Student: The surface we want to bind is awkward: greasy side chains sit right beside charged ones, and stretches of exposed backbone run between them. How does one antibody satisfy all three?

Tutor: By dividing the work. Oily side chains should cover oily ones, opposite charges should meet, and polar groups should pair with the exposed backbone. The target is an OmpR/PhoB-type domain-containing protein from an unclassified Mesorhizobium; domains of this family typically bind DNA.

Student: Here are the sequences, with each chain numbered straight along from its first residue.
Target: MSETCPCCRQPIPEIVDLTVDQSGILVRNGRFAALTRQEFSVFEDLRTAFPRMRSQEQLLTALYWDRPNEVPELKIIDVFVCKLRKKIKPLGLQIQTVWGQGYRFVPVATTGAANE
Starting antibody, heavy and light variable domains: VH: DVQLQESGPSLVKPSQTLSLTCSVTGDSVTSGTWSWIRKFPGNRLEYMGYVNIIGSTFYNPSLKSRISITRDTSKNQYYLDLNSVTTEDTATYYCANIEEGYWGQGTLVTVSA VL: DIVLTQSPATLSVTPGNSVSLSCRASQSVSSELHWYQQKSHESPRLLIKYASTSVSGIPSRFSGSGSGTDFTLSINSVETEDFGMYFCQQLYSKLSTFGGGTKLEIK

Tutor: One caution first. Both the structures and the verdicts we discuss are computed, and nobody has measured whether any of these antibodies binds. In the starting model, H:I53 and H:I54 cover the greasy part, around target I12, F50, P51 and F105. H:N52 pairs with target backbone, H:E99 faces target R52, and L:K94 faces target D45.

Student: The first step makes two edits together, H:Y50L and L:Y92W. H:Y50, in CDR-H2, packs on target T48 and hydrogen-bonds to its backbone. L:Y92, in CDR-L3, packs on target Q58, while its own backbone bonds to R54 and Q58. If these were the only differences from the parent, would predicted binding stay the same?

Tutor: No, it is predicted to increase, so both edits carry forward. H:L50 only grazes T48 and loses the hydrogen bond. L:W92 keeps the backbone bonds and now packs on E57 and T61 as well as Q58. The larger aromatic surface may help, but the edits came together, so neither can claim the credit yet.

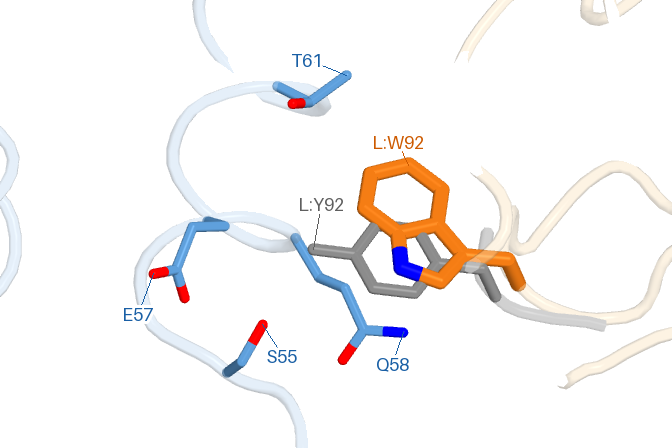
Close-up of L:Y92W, with the old side chain gray, the new one orange, and target residues S55, E57, Q58 and T61 blue. These views use one predicted model apiece and draw its polar contacts as dashes; the text follows the consensus of the predictions, so the two can differ.

Student: Next is H:T33V in CDR-H1. T33 makes only a light contact with target F50. In terms of predicted binding, is the variant an improvement or a regression over the parent?

Tutor: Neither; it is predicted to perform on par, and the parent stays as it was. V33 touches F50 and P51, still lightly. The two side chains are similar in size, and a contact this slight probably has little to give or lose.

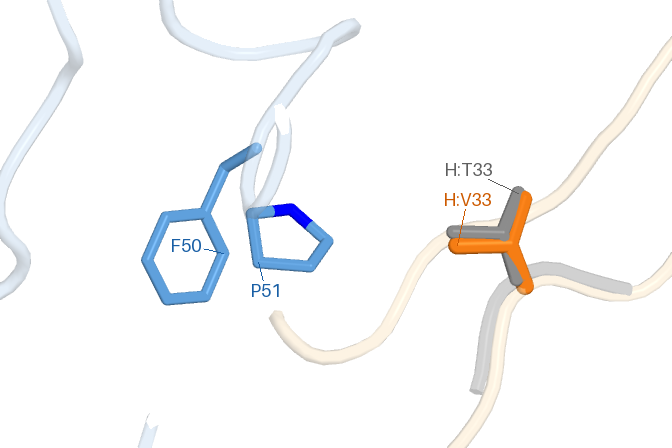
Close-up of H:T33V, with target residues F50 and P51.

Student: The next step returns to CDR-H2 with H:L50H. L50 has only that faint contact with target T48. Would you rate the edit positive, negative or null for predicted affinity?

Tutor: Negative, most likely, so L50 stays. Yet H50 gains a hydrogen bond to the backbone of T48. The contacts don't explain the loss; they only warn us that one more hydrogen bond is no guarantee of a better prediction.

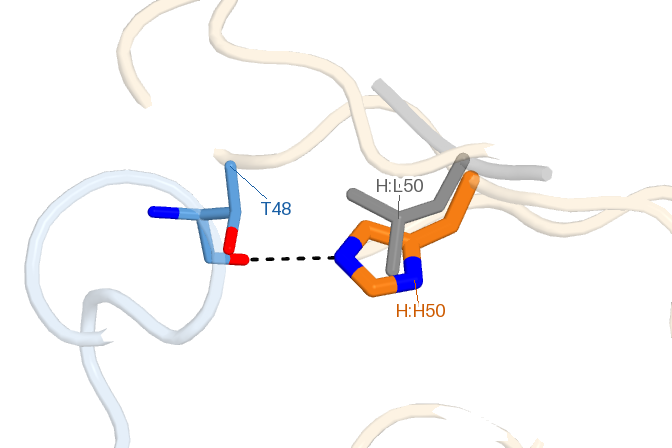
Close-up of H:L50H, with target residue T48.

Student: Now H:I53M, also in CDR-H2. I53 lies against the greasy patch of target I12, F50 and P51. Is the variant predicted to bind the target more or less avidly than the parent?

Tutor: More avidly, by prediction, and M53 joins the parent. It packs on the same three residues, so the contact list shows no new partner. A plausible reason is that methionine, also nonpolar but longer and more flexible, fits itself to that patch a little better.

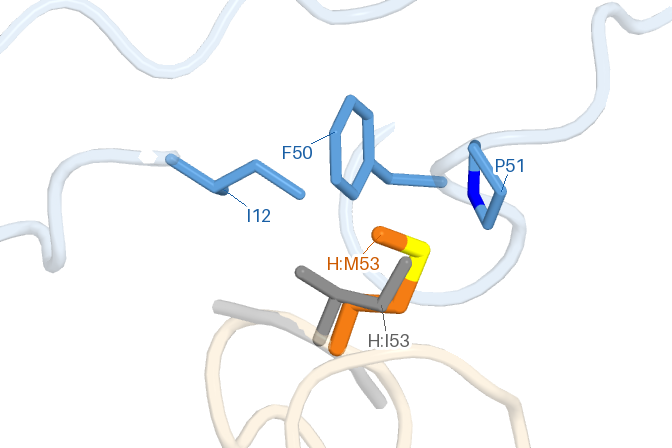
Close-up of H:I53M, with target residues I12, F50 and P51.

Student: Next door is H:N52F. The side chain of N52 hydrogen-bonds to the backbone of target R47, T48 and F50. With this as the only change, would predicted binding hold steady?

Tutor: No, it is predicted to fall, and by a large margin. The edit is dropped. The model finds no placement for the variant that can be trusted, so there are no new contacts to read. Phenylalanine's side chain cannot form hydrogen bonds like those of N52, which probably accounts for much of the damage.

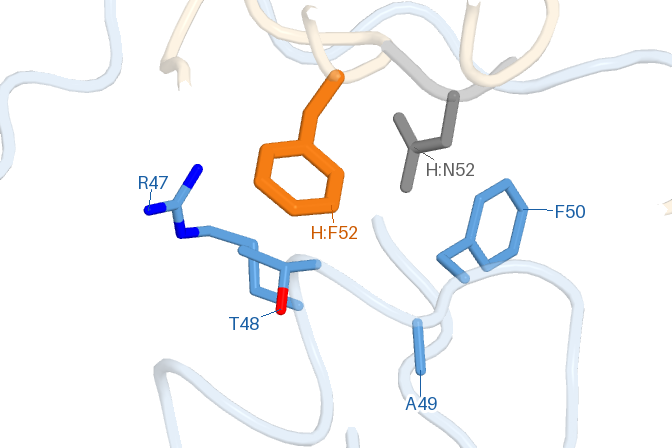
Close-up of H:N52F, with target residues R47, T48, A49 and F50.

Student: H:T57L is next, near the end of the same loop. T57 just brushes target T48. Improvement or regression, as predicted?

Tutor: Neither; the variant is expected to match the parent, which is kept. L57 also just brushes T48. The added greasy bulk seems to find nothing to cover there, which would fit the flat result.

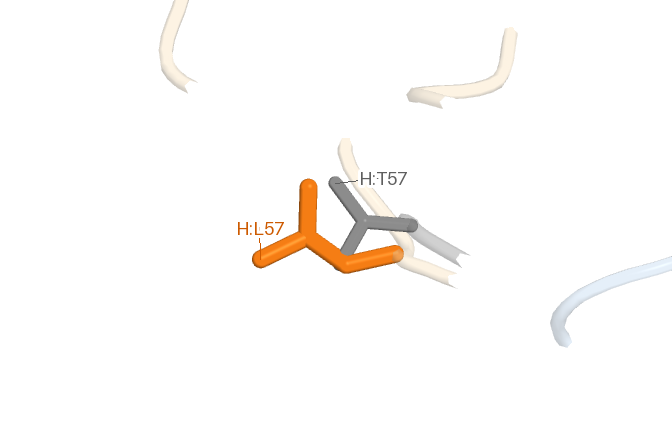
Close-up of H:T57L, where no target residue is close enough to be drawn.

Student: The next step goes back to position 52 with H:N52I. N52 still holds the backbone of target R47, T48 and F50. Positive, negative or null for predicted affinity?

Tutor: Negative, most likely, and again by a wide margin, so N52 remains. As with phenylalanine, no reliable pose emerges. Isoleucine is smaller and not aromatic, but it too lacks a polar side-chain group, so the lost hydrogen bonds remain the likeliest common cause.

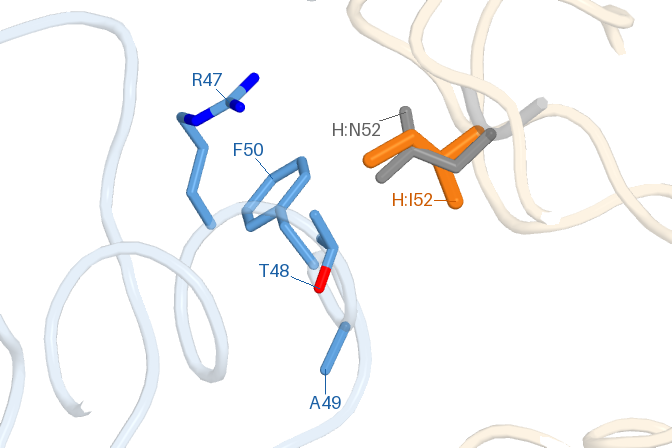
Close-up of H:N52I, with target residues R47, T48, A49 and F50.

Student: Here is another pair in CDR-H2: H:L50A and H:I54M. L50 grazes target T48, while I54 packs on F50, F105 and P107. Is the double variant predicted to bind more avidly than the parent, or less?

Tutor: Less avidly, by prediction, so neither edit is kept. A50 has no lasting contact with the target. M54 keeps its partners and adds I15 and R47. More contacts at one position did not rescue the pair, and we can't tell which edit does the harm, or whether both do.

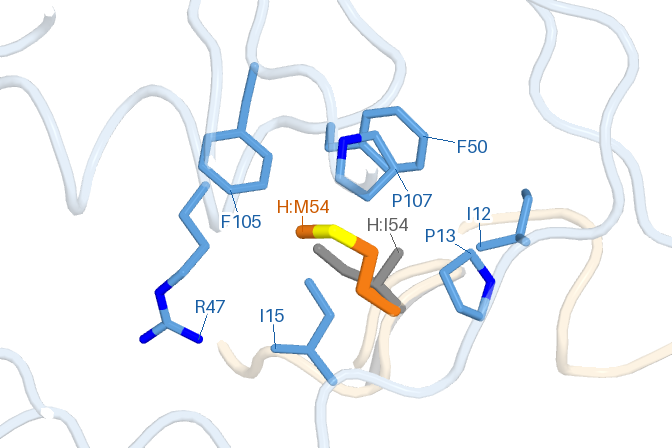
Close-up of H:I54M, with target residues I12, P13, I15, R47, F50, F105 and P107.

Student: On to CDR-H3 and H:E99D. E99 packs on target R52 and forms a salt bridge with it. Would predicted binding stay the same if only this changed?

Tutor: Yes, it is predicted to stay about the same, and the parent is unchanged. D99 has the same charge on a shorter side chain. It barely reaches R52, and the salt bridge is gone from the model. That suggests this salt bridge carries little weight in the prediction.

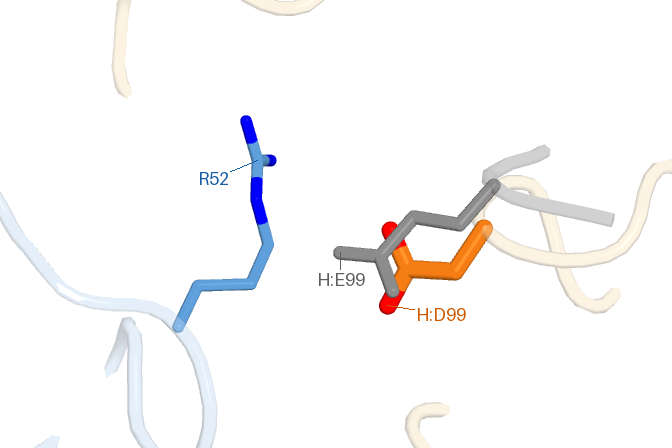
Close-up of H:E99D, with target residue R52.

Student: Now a pair in CDR-H2, H:N52L with H:S56Q. N52 makes its usual bonds to the backbone of target R47, T48 and F50. S56 hydrogen-bonds to R47 and packs on R47 and T48. Improvement or regression?

Tutor: A regression, and a large one in the prediction; the pair is rejected. The model gives no dependable pose for either new residue. Leucine, like the other greasy residues tried at 52, can't replace the asparagine's hydrogen bonds, which may be reason enough. What S56Q would do alone stays unknown.

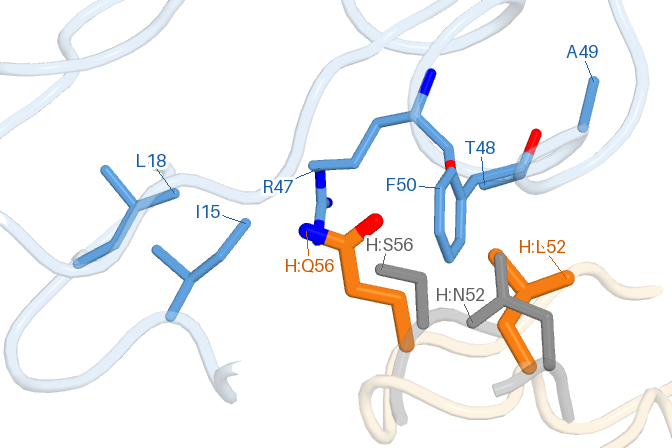
Close-up of H:N52L and H:S56Q, laid onto the parent's pose, with target residues I15, L18, R47, T48, A49 and F50.

Student: The light chain next, with L:K94E in CDR-L3. K94 packs on target D45, forms a salt bridge with it, and hydrogen-bonds to T48. How would you rate this one for predicted affinity?

Tutor: Negative, most likely, and strongly so; K94 stays. No trustworthy pose comes out of the model. The edit swaps a positive charge for a negative one opposite an acidic residue, so repulsion where there was attraction is the probable reason.

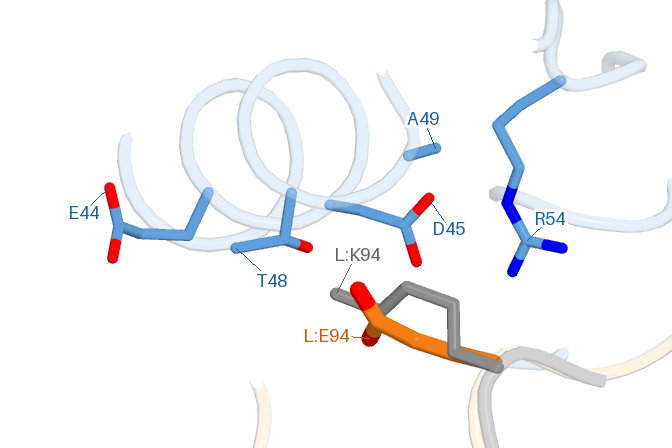
Close-up of L:K94E, laid onto the parent's pose, with target residues E44, D45, T48, A49 and R54.

Student: The following step is H:T33W in CDR-H1. T33 lightly touches target F50 and P51. More avid or less avid than the parent, by prediction?

Tutor: Much less avid, by prediction, so the edit is not kept. W33 looks busy: it hydrogen-bonds to the backbone of T48 and packs on A49 and R52. Nearby, H:N52 now packs on T48, but H:I54 loses its contact with P107. Perhaps so large a side chain disturbs its neighbours by more than its own contacts repay.

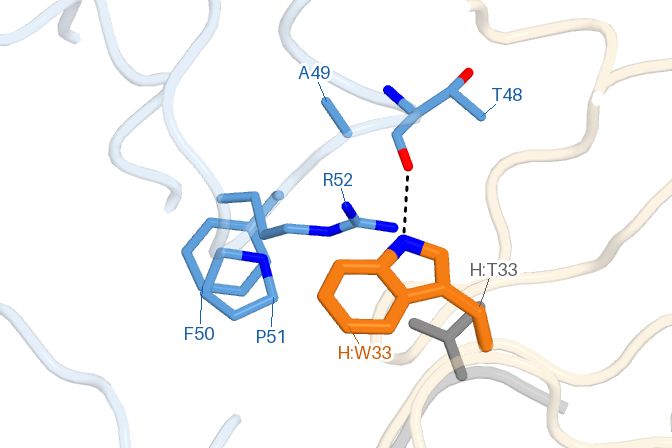
Close-up of H:T33W, with target residues T48, A49, F50, P51 and R52.

Student: H:T33V comes up again, this time in a parent that carries M53. T33 still makes light contact with target F50 and P51. Does predicted binding stay where it was?

Tutor: Yes, it is expected to stay about the same, and T33 is retained. V33 touches the same two residues just as lightly. The edit was also neutral before M53 arrived, so position 33 seems indifferent to this small swap in either setting.

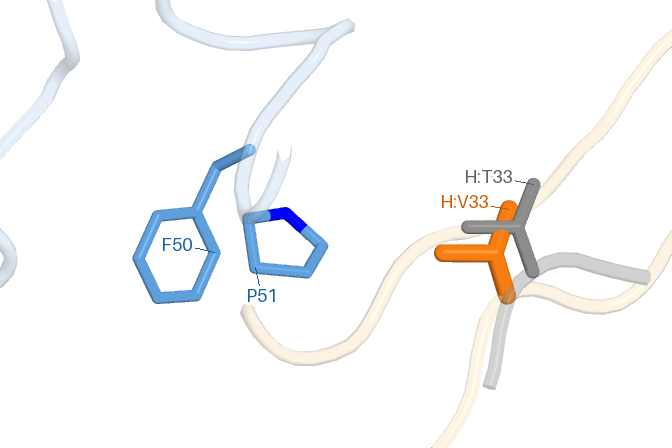
Close-up of H:T33V in the parent carrying M53, with target residues F50 and P51.

Student: Next, H:M53K. M53 packs on target I12, F50 and P51. Is the variant predicted to be an improvement or a regression?

Tutor: A regression, and a large one by prediction; M53 stays. K53 still packs on F50 and P51 but loses I12. Putting a charged group against a greasy patch usually costs energy, because the charge would rather stay in water. That is the likely reason here.

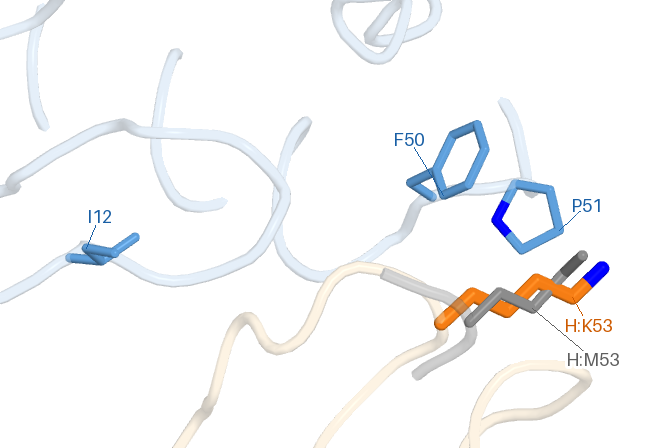
Close-up of H:M53K, with target residues I12, F50 and P51.

Student: Now CDR-L1, with L:Q27H. Q27 only skims target T61. Positive, negative or null for predicted affinity?

Tutor: Positive, most likely, and H27 becomes part of the parent. It touches E57 as well as T61, both faintly. Histidine can carry some positive charge, which might suit an acidic neighbour, but contacts this light don't really explain the gain.

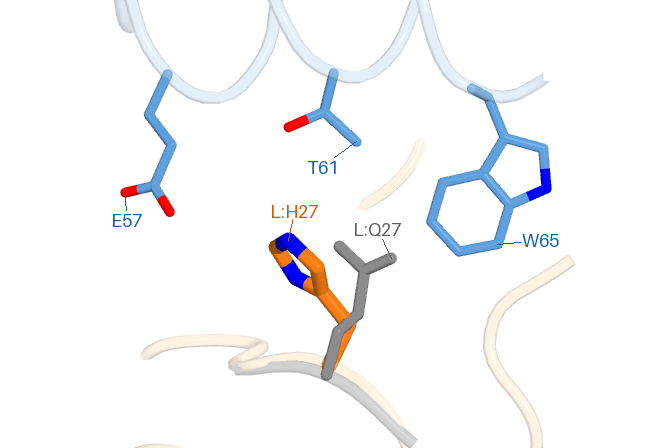
Close-up of L:Q27H, with target residues E57, T61 and W65.

Student: The next step is L:W92Y, which puts the starting residue back. W92 packs on target E57, Q58 and T61, and its backbone bonds to R54 and Q58. Is the variant predicted to bind more or less avidly?

Tutor: Less avidly, by prediction, so W92 is kept. Y92 retains the backbone bonds and the packing on Q58, but loses E57 and T61. The smaller ring system probably covers less of the target. This tests position 92 alone, so it supports tryptophan's share in the first step, though it doesn't tell us what H:Y50L contributed.

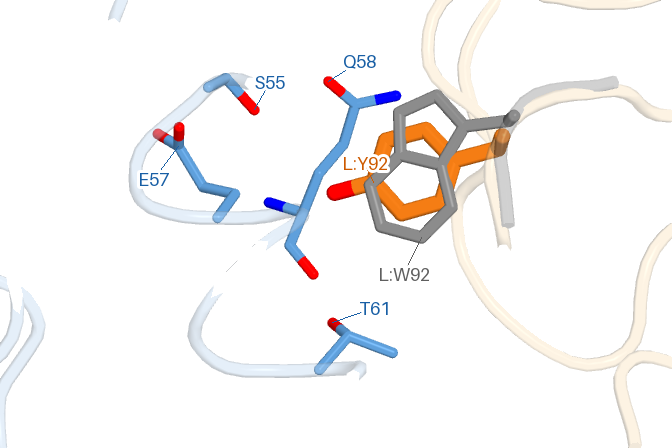
Close-up of L:W92Y, with target residues S55, E57, Q58 and T61.

Student: Back to CDR-H2 for H:S56T. S56 hydrogen-bonds to target R47 and packs on R47 and T48. As the only difference from the parent, would it leave predicted binding unchanged?

Tutor: Yes, it is predicted to stay about the same, so S56 remains. T56 keeps the hydrogen bond and the packing on R47 but no longer packs on T48. Threonine is also small and has the same kind of polar group, which fits a neutral result.

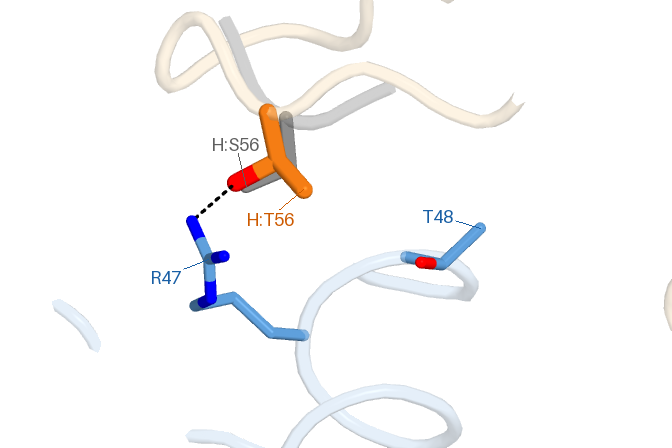
Close-up of H:S56T, with target residues R47 and T48.

Student: Then H:S56A, at the same position, where S56 has the contacts we just listed. Improvement or regression, by prediction?

Tutor: An improvement, and A56 enters the parent. It gives up the hydrogen bond to R47 yet still packs on both R47 and T48. That bond may have been worth little, since a polar group must give up water to make it. A small nonpolar side chain avoids that cost.

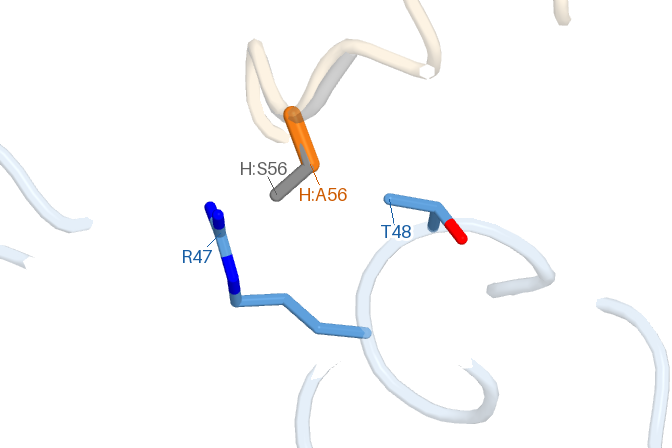
Close-up of H:S56A, with target residues R47 and T48.

Student: So what does the best design look like once every step is done?

Tutor: It is the parent as it now stands, with H:Y50L, H:I53M, H:S56A, L:Q27H and L:Y92W. It is predicted to be far better than the start, and its modelled interface is a confident one.
Final design, heavy and light variable domains: VH: DVQLQESGPSLVKPSQTLSLTCSVTGDSVTSGTWSWIRKFPGNRLEYMGLVNMIGATFYNPSLKSRISITRDTSKNQYYLDLNSVTTEDTATYYCANIEEGYWGQGTLVTVSA VL: DIVLTQSPATLSVTPGNSVSLSCRASHSVSSELHWYQQKSHESPRLLIKYASTSVSGIPSRFSGSGSGTDFTLSINSVETEDFGMYFCQQLWSKLSTFGGGTKLEIK

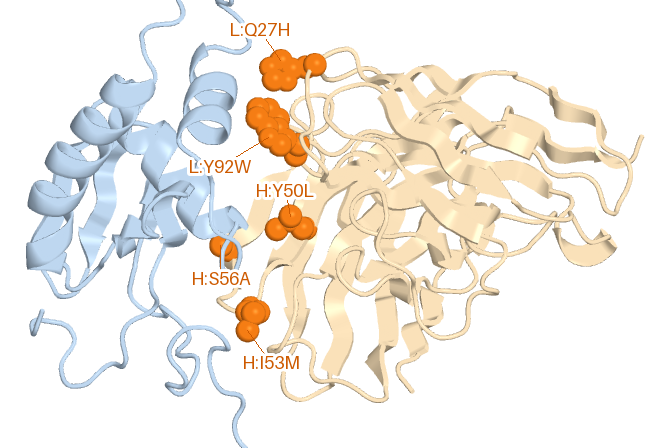
The whole final complex, with the target pale blue, the binder pale orange, and the side chains that differ from the start shown as orange spheres.

Student: What, then, does this target want from a binder?

Tutor: The predictions favor keeping H:N52 above all. Its side chain holds the backbone of target R47, T48 and F50, and every greasy replacement fared far worse, although leucine was tried only alongside another edit. Position 53 wants a flexible, nonpolar side chain against I12, F50 and P51: methionine is favored over isoleucine, and lysine is to be avoided. H:I54 covers F50, F105 and P107; methionine there was tried only in a losing pair, so its own effect is open.

Student: And the light chain?

Tutor: L:K94 should stay positive, facing D45; a negative residue there is strongly disfavored. L:W92 suits the ground around E57, Q58 and T61 better than tyrosine does. Histidine at L:27 is favored too, for reasons the contacts leave unclear.

Student: Which positions are more forgiving?

Tutor: H:56 should be small: alanine is favored, while serine and threonine come out level. H:33 accepts threonine or valine, but not bulky tryptophan. H:57 tolerates leucine, and H:99 tolerates aspartate as well as glutamate, perhaps because L:E32 also forms a salt bridge with R52 in the final model. At H:50, leucine is favored over histidine, but its gain over tyrosine was never separated from that of L:W92. The wider lesson is to match the chemistry of each spot, because in these predictions extra contacts alone did not make a better design.